User: The target is a bacterial four-helix bundle protein: MTIFTLADRTGTFASRVRTLLRQLPIIAGTVEDSKQLFRSSGSVAANYLEADEAVSKKDFIYRMKICRKEIKESRLWLQLIFTGGNVLLEKERQSLIQESKELLYIFSAIIQKAVEKNEKRQ
The starting minibinder is: SIVDDLKSFLKDVFLGDFDDDDDDDDDEEIRRFIQEAQLEAAHRRLDRYEEEGLSDEEVLEAMAERMGSAFGSPEDFVDEFRRFLRSQ

In silico complex, binder last:
């Protein structure tokens, strides 16, 4: 029984980002950064679902590399968005930054393990 | 220590269903890589709690809060952890 899946975790990340974004002040620059964060965080979850259903190890690795790229980008946008000085929103932003770091580590480790296994077969 | 006990528990949670014939199925191999990566991240988090000086109670509460939804609730996480310890 699988009770802690990366699919749920990446989906939750994207969902938490969306909840944060709906609460941000509408000011110059924040809207554009928010659009970027919305897209990149959704792309992490979407590409993970594609990796989960990959038909080959090559396709899996390709999709995982996209997840890695998009989580790095999500972290950048999380670092740049402005929460308007709201203490609770700032705490959530920092928590999402920490989660993005953990997801980056996880995606990188998965890619490394998958690549290493392929090299041994060659 | 509670960190060592939690590491053992989480190893069972993430890896307990795998055996030596993982190489027979590429999909099983990938599932193992995913679970290994998540376990490694969880172990790093526990090491960080130790470095930050959290008490045993604080460490357990922090991990239960972080992982509890996968078990249903933080309380369910703690219950499963305690059940694991009794089975050792």
């Amino acid at each position: 029984m699988t009770i802690f899946t990366l699919a749920d975790r990446t989906g939750t990340f994207a969902s938490r980002v969306r909840t944060l974004l709906r609460q941000l002040p509408i000011i110059a620059g924040t809207v554009e950064d928010s659009k970027q964060l919305f897209r990149s965080s959704g792309s992490v979850a979407a590409n993970y679902l594609e990796a989960d259903e990959a038909v080959s190890k090559k396709d899996f690795i390709y999709r995982m590399k996209i997840c890695r790229k998009e989580i790095k980008e999500s972290r950048l946008w999380l670092q740049l968005i402005f929460t308007g000085g709201n203490v609770l929103l700032e705490k959530e932003r920092q928590s999402l930054i920490q989660e993005s770091k953990e997801l980056l580590y996880i995606f990188s480790a998965i890619i490394q393990k998958a690549v290493e296994k392929n090299e041994k077969r060659q | 220590s509670i960190v060592d006990d939690l590491k053992s528990f989480l190893k069972d949670v993430f890896l307990g269903d795998f055996d030596d014939d993982d190489d027979d199925d590429d999909d099983e191999e990938i599932r193992r890589f995913i679970q290994e990566a998540q376990l490694e991240a969880a172990h790093r988090r526990l090491d960080r709690y130790e470095e930050e000086g959290l008490s045993d109670e604080e460490v357990l509460e922090a991990m239960a809060e972080r992982m509890g939804s996968a078990f249903g609730s933080p309380e369910d996480f703690v219950d499963e952890f305690r059940r694991f310890l009794r089975s050792q």
Where do they meet?

Reply: The binder's helix 3 lies along target L6, F60, Y105, I106 and I110, with target K57, K113 and K117 nearby. Helices 1 and 4 meet the target's N-terminal loop around I3 and F4. All structures and binding effects here are computed predictions, not measurements. Each variant is compared with the template, the best design so far, and every replacement is in the binder.

User: Do A37Y, Q38F and E40D weaken the interaction?

Reply: Yes, the predicted interaction is far weaker, with no reliable pose. In the template's helix 3, A37 nestles against target I106 and I110, Q38 hydrogen-bonds to the target's F4 backbone, and E40 pairs with target K113. Two aromatic rings may overcrowd this close-fitting face.

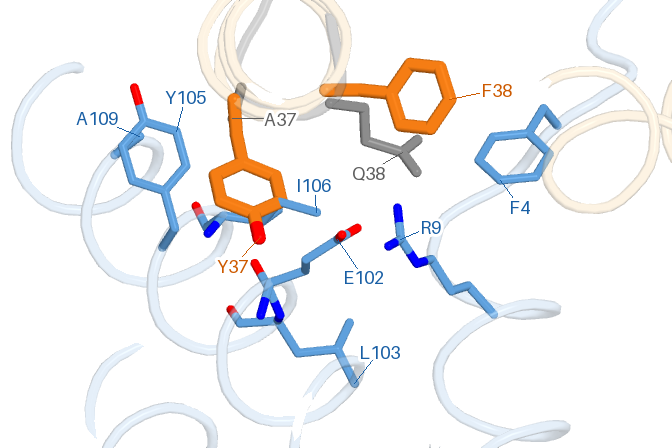
A37Y and Q38F overlaid on the template's pose near target F4, Y105 and I106, with old side chains gray, new ones orange and target residues blue. In every panel, a dashed line is a polar contact in that particular model; the text follows the consensus of the predictions, so the two can differ.

User: Would you expect E36M, M67R and F71Y to destabilise the complex?

Reply: Yes, it is likely destabilised. M36 gives up the salt bridge to target K113. In helix 4, R67 pairs with target E102 but approaches the like-charged target R9, while Y71 moves from target I3 to T2 and F4. The pose shifts too, blurring the cause.

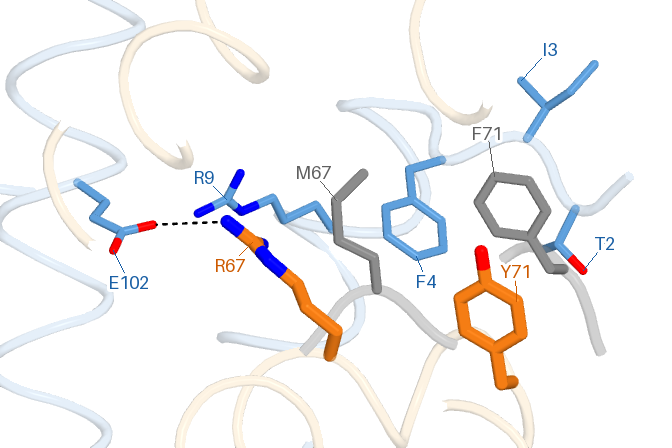
M67R and F71Y beside target T2, F4, R9 and E102.

User: Sort F33Y with Q38E: stronger binder, weaker binder or no change?

Reply: No change is predicted. Y33 keeps target K113 and A114 but loses K117. E38 trades its backbone hydrogen bond and contact with target L6 for a salt bridge to target R9, perhaps an even exchange. The template stays.

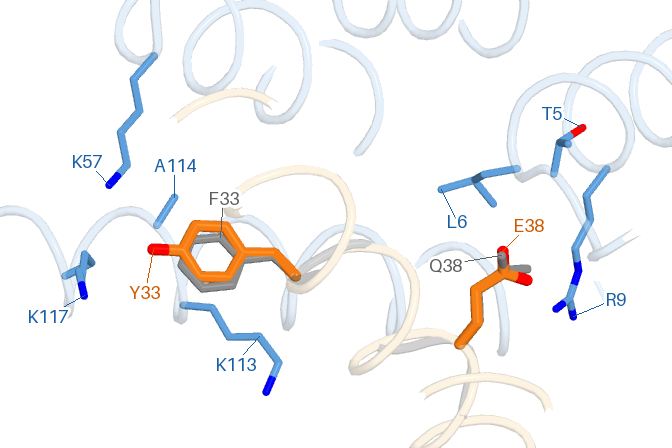
Q38E and F33Y near target L6, R9, K113 and A114.

User: Do I30M and A37G make the binder stick better?

Reply: No, predicted binding is worse. M30 still rests on target F60, but G37 only grazes the target's I106 and I110. Glycine removes a well-placed methyl group and tends to loosen helices, either of which could contribute.

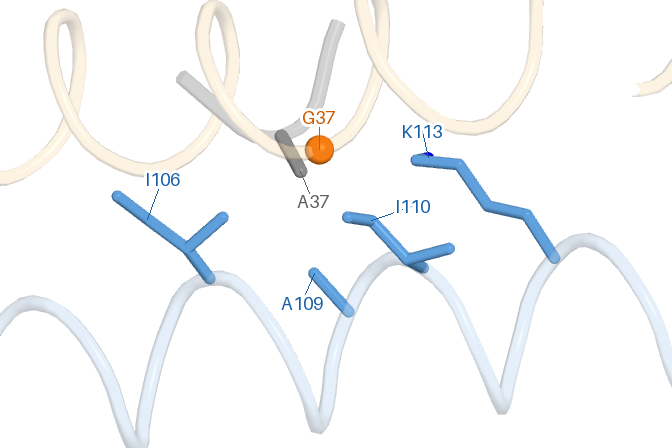
A37G facing target I106, A109, I110 and K113.

User: Would I30V, E40D and R45P leave it binding any differently?

Reply: Yes, far more weakly in the prediction. V30 retains target F60, but the shorter D40 loses target K113 and most of its hold on Y105. P45 drops the salt bridge to target E102 and probably distorts helix 3, since proline lacks a backbone NH.

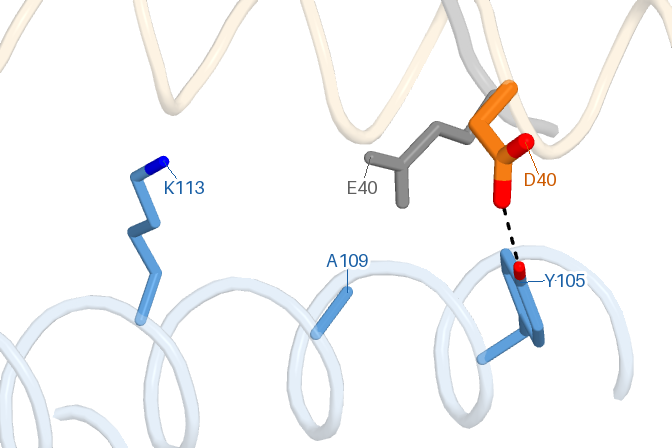
E40D near target Y105, A109 and K113.

User: Do E29N, I30A and Q38T weaken the interaction?

Reply: Yes, the modelled loss is large, and no convincing pose emerges. All three shorten helix 3 side chains that reach the target: E29 to K57 and K117, I30 to F60, and Q38 to F4, L6 and I106. Together they may remove too much support.

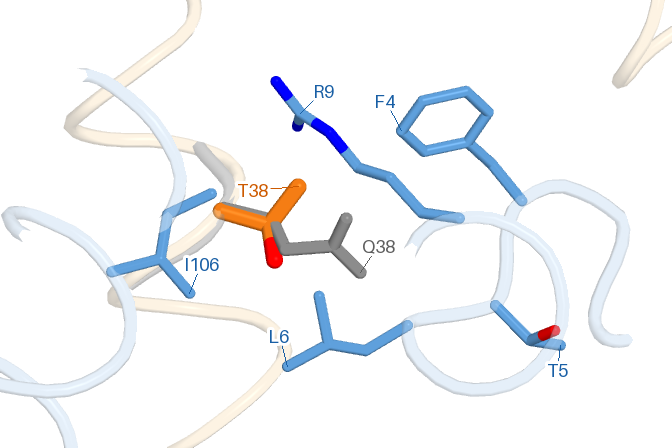
Q38T superposed on the template's pose, near target F4, L6 and I106.

User: Would E36D, M67Y and A70Y destabilise the complex?

Reply: No, predicted stability is about the same, so none is kept. D36 loses target K113. Both helix 4 tyrosines lie against target F4, with Y67 hydrogen-bonding to target E102 and Y70 to E99. The pose shifts, and gains may offset losses.

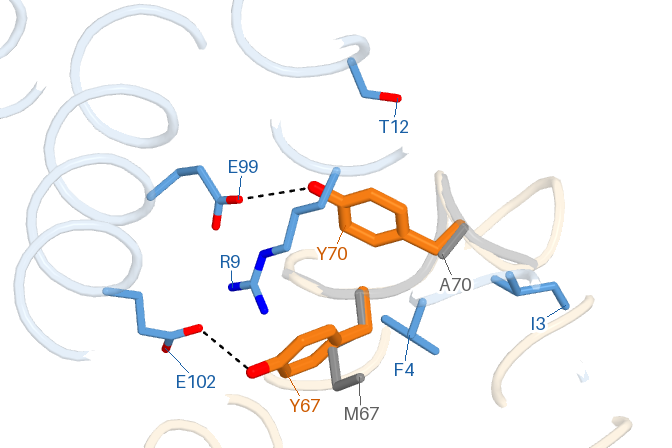
A70Y and M67Y near target F4, E99 and E102, with the old binder overlaid on the new pose.

User: Which bin for V13D with F33Y: stronger, weaker or unchanged?

Reply: A weaker binder is predicted. Y33 again loses target K117, as in the earlier neutral variant. That casts suspicion on D13 in helix 1, a charge near the hydrophobic target I3, though its contacts are as faint as valine's and explain little.

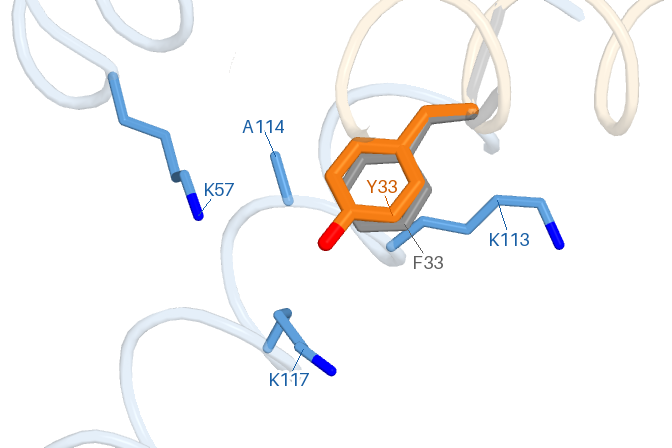
F33Y beside target K113, A114 and K117.

User: Do F14G, F33M and E36D improve binding?

Reply: No, it is predicted to worsen. G14 removes the helix 1 ring that leans on target F4, M33 loses target K117, and D36 scarcely reaches target K113. Thinner contact at both ends of the site may add up.

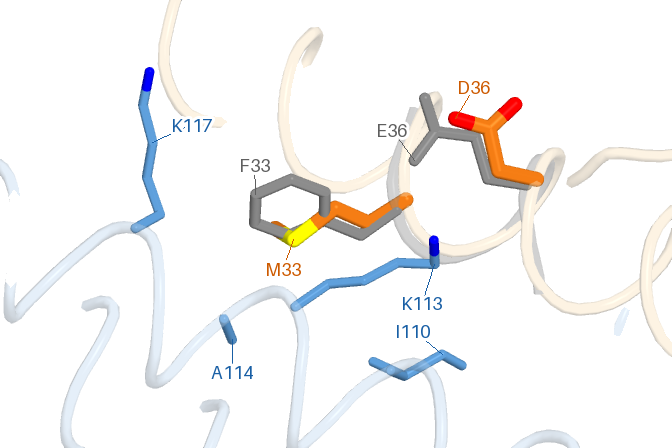
F33M and E36D near target K113, A114 and K117.

User: Would R66Y and A70G make any difference?

Reply: Yes, predicted binding is stronger, and this becomes the template. R66 in helix 4 pairs with target E99 and E102 but sits close to the positive target R9. Y66 instead lies against target F4 and R9 and hydrogen-bonds to R9, while binder R48 picks up target E102. G70 loosens its contact with target F4. Swapping repulsion for packing plausibly helps, though neither replacement is tested alone.

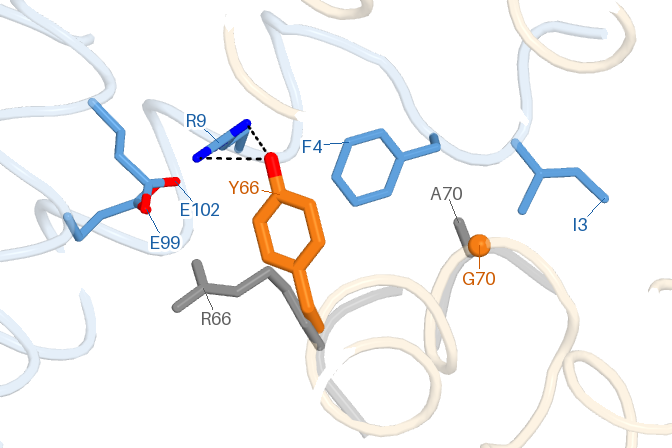
R66Y and A70G near target F4, R9, E99 and E102.

User: Do I34F and G70Q weaken the interaction?

Reply: Yes, the predicted interaction is far weaker and the pose uncertain. I34 in helix 3 fits among target L6, F60 and I110, where a rigid ring may be too bulky. Q70 could also crowd the target's N-terminal loop.

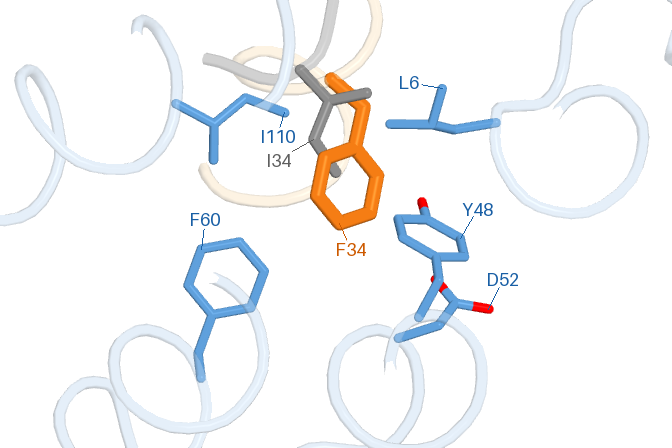
I34F among target L6, Y48, F60 and I110.

User: Would you expect I34L, R44Y and R45F to destabilise the complex?

Reply: Yes, it is likely less stable. L34 keeps target F60 and I110 but loses L6, suggesting that side-chain shape matters here. Y44 preserves contact with target Y105, while F45 exchanges the salt bridge to target E102 for packing against E102 and Y105.

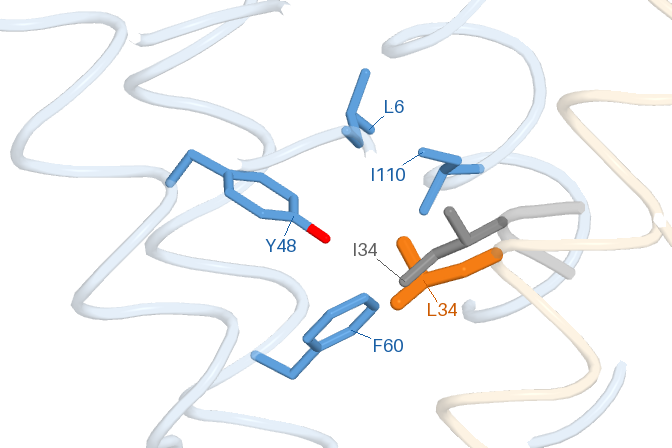
I34L facing target L6, F60 and I110.

User: Are F14Y and F33I a gain, a loss or no change?

Reply: No change in predicted binding, so the template stands. Y14 slackens its contact with target F4. I33 gives up target K117 and reaches the hydrophobic I110, suggesting that this position does not need a ring.

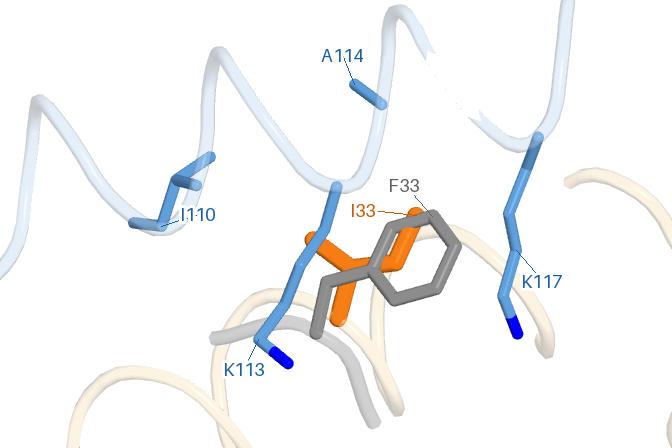
F33I beside target I110, K113, A114 and K117.

User: Do E29Q, F33I and A42L make it stick better?

Reply: Yes, predicted binding improves, and all three enter the template. Q29 replaces salt bridges to target K57 and K117 with a hydrogen bond to K57. I33 again reaches target I110, and binder Y66 gains a hydrogen bond to target E99. L42, like the alanine before it, makes no lasting target contact. The contacts do not single out a cause.

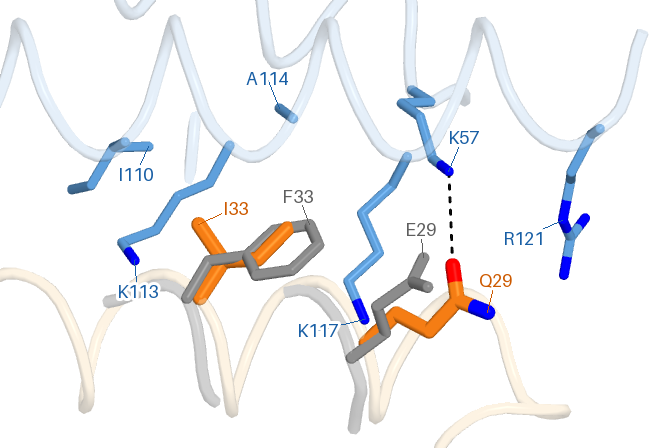
F33I and E29Q near target K57, I110, K113 and K117.

User: Would E36D and Q38N change how it binds?

Reply: Yes, it is predicted to bind far more weakly. D36 loses target K113, as does binder E40. N38 hydrogen-bonds to target R9 and the F4 backbone but abandons target L6 and I106. Since E36D also appears in a neutral variant, shortening residue 38 is the likelier cause.

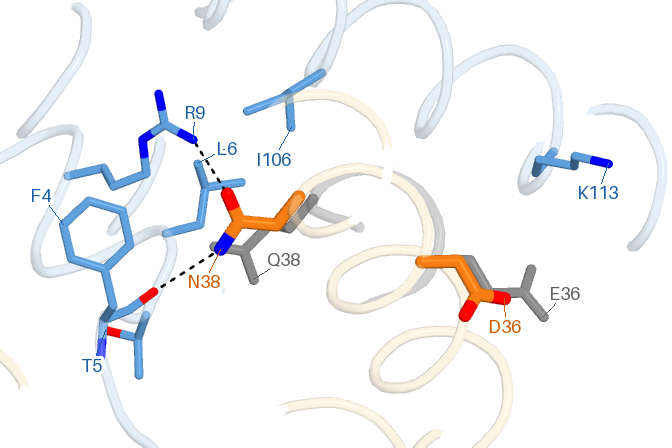
Q38N and E36D near target F4, L6, R9, I106 and K113.

User: Do I30L, F71P and G72S weaken the interaction?

Reply: No, the predicted interaction is essentially unaffected, and they are not retained. L30 keeps target F60 and adds K57. At the end of helix 4, P71 moves from target I3 to T2 and F4, and S72 in the following loop hydrogen-bonds to the target's T2 backbone. Binder M67 loses target F4, so contacts seem merely redistributed.

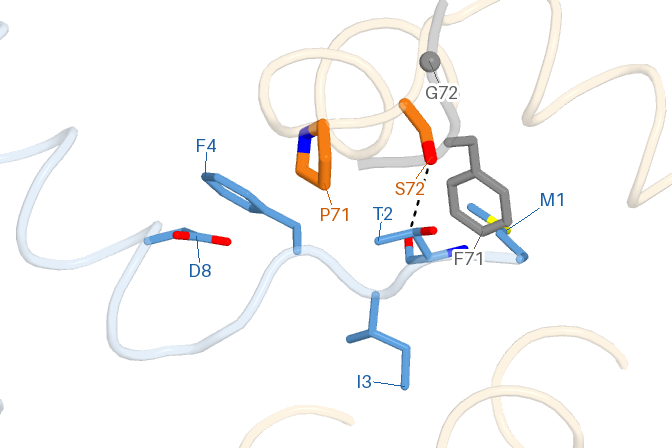
F71P and G72S beside target T2, I3 and F4, with the old binder overlaid on the new pose.

User: Would I30L, I33A and F71L destabilise the complex?

Reply: Yes, a large destabilisation is predicted. L30 still meets target F60, but A33 loses target I110 and A114, keeping only K113. L71 trades target I3 for T2. Lost hydrophobic bulk at 33 is a plausible cause, though not an isolated one.

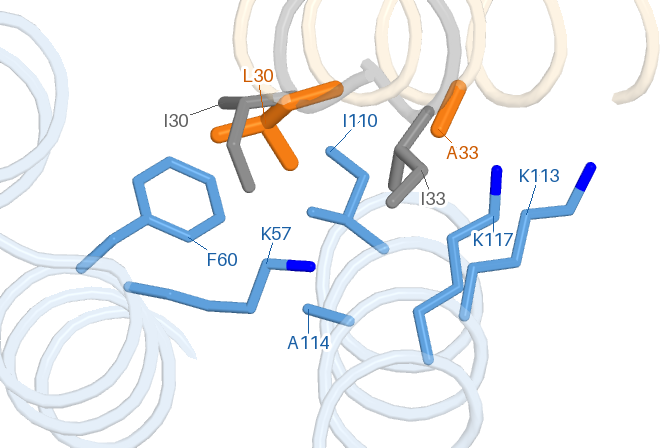
I33A and I30L near target F60, I110, K113 and A114.

User: Sort Q38D with Y66W: stronger, weaker or no change?

Reply: Much weaker by prediction, without a dependable pose. D38 may be too short to cover target L6 and I106. Tryptophan at 66 is bulkier and lacks the tyrosine hydroxyl, so it may upset the template's hydrogen bonds to target R9 and E99.

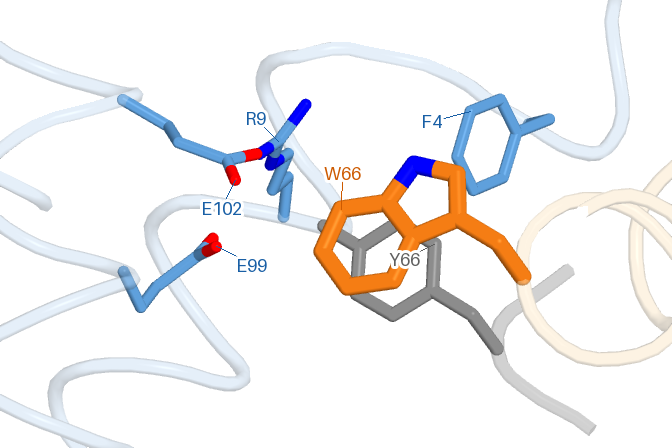
Y66W near target F4, R9, E99 and E102.

User: Do E40K and M67I improve binding?

Reply: No, predicted binding stays roughly where it is, and so does the template. K40 still lies against target Y105 but loses the hydrogen bond to it, and both binder salt bridges to target K113 disappear. I67 keeps target F4. At 40, length may matter more than charge.

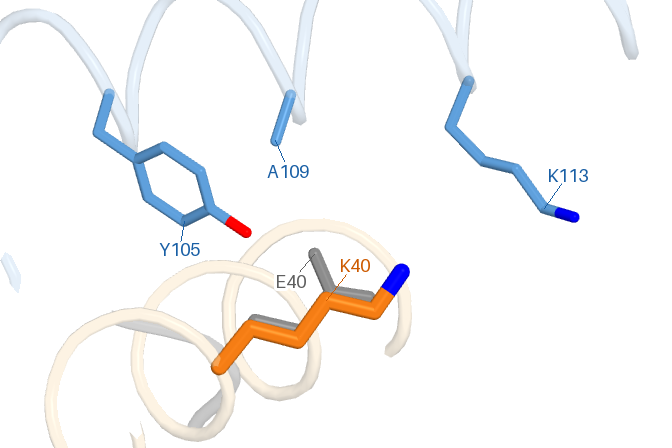
E40K beside target Y105, A109 and K113.

User: Which design is best overall?

Reply: The one carrying E29Q, F33I, A42L, R66Y and A70G, which has a confidently modelled interface and is predicted to bind better than the start: SIVDDLKSFLKDVFLGDFDDDDDDDDDEQIRRIIQEAQLEALHRRLDRYEEEGLSDEEVLEAMAEYMGSGFGSPEDFVDEFRRFLRSQ

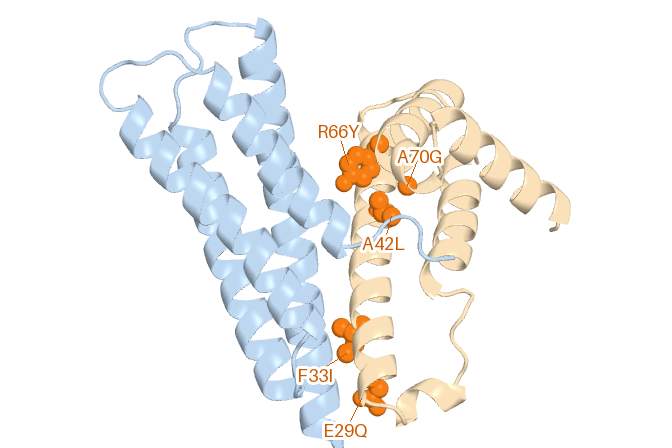
The final complex, with the target pale blue, the binder pale orange and the changed side chains as orange spheres.

User: What does this target want from a binder?

Reply: The predictions favor a closely fitted helix 3 over target L6, F60, I106 and I110: isoleucine or leucine at binder position 30, a sizeable hydrophobic residue at 33, isoleucine at 34 and alanine at 37. Position 38 suits glutamine or perhaps glutamate, and 40 a long side chain against target Y105. Around target F4 and R9, they favor Y66 alongside G70, with F14 and M67 adding cover, while R45 and R48 complement target E102.

They disfavor rings at 34, 37 and 38, shorter side chains at 38 and 40, alanine at 33, and glycine or proline within helix 3. Because every variant combines replacements, these preferences remain inferences.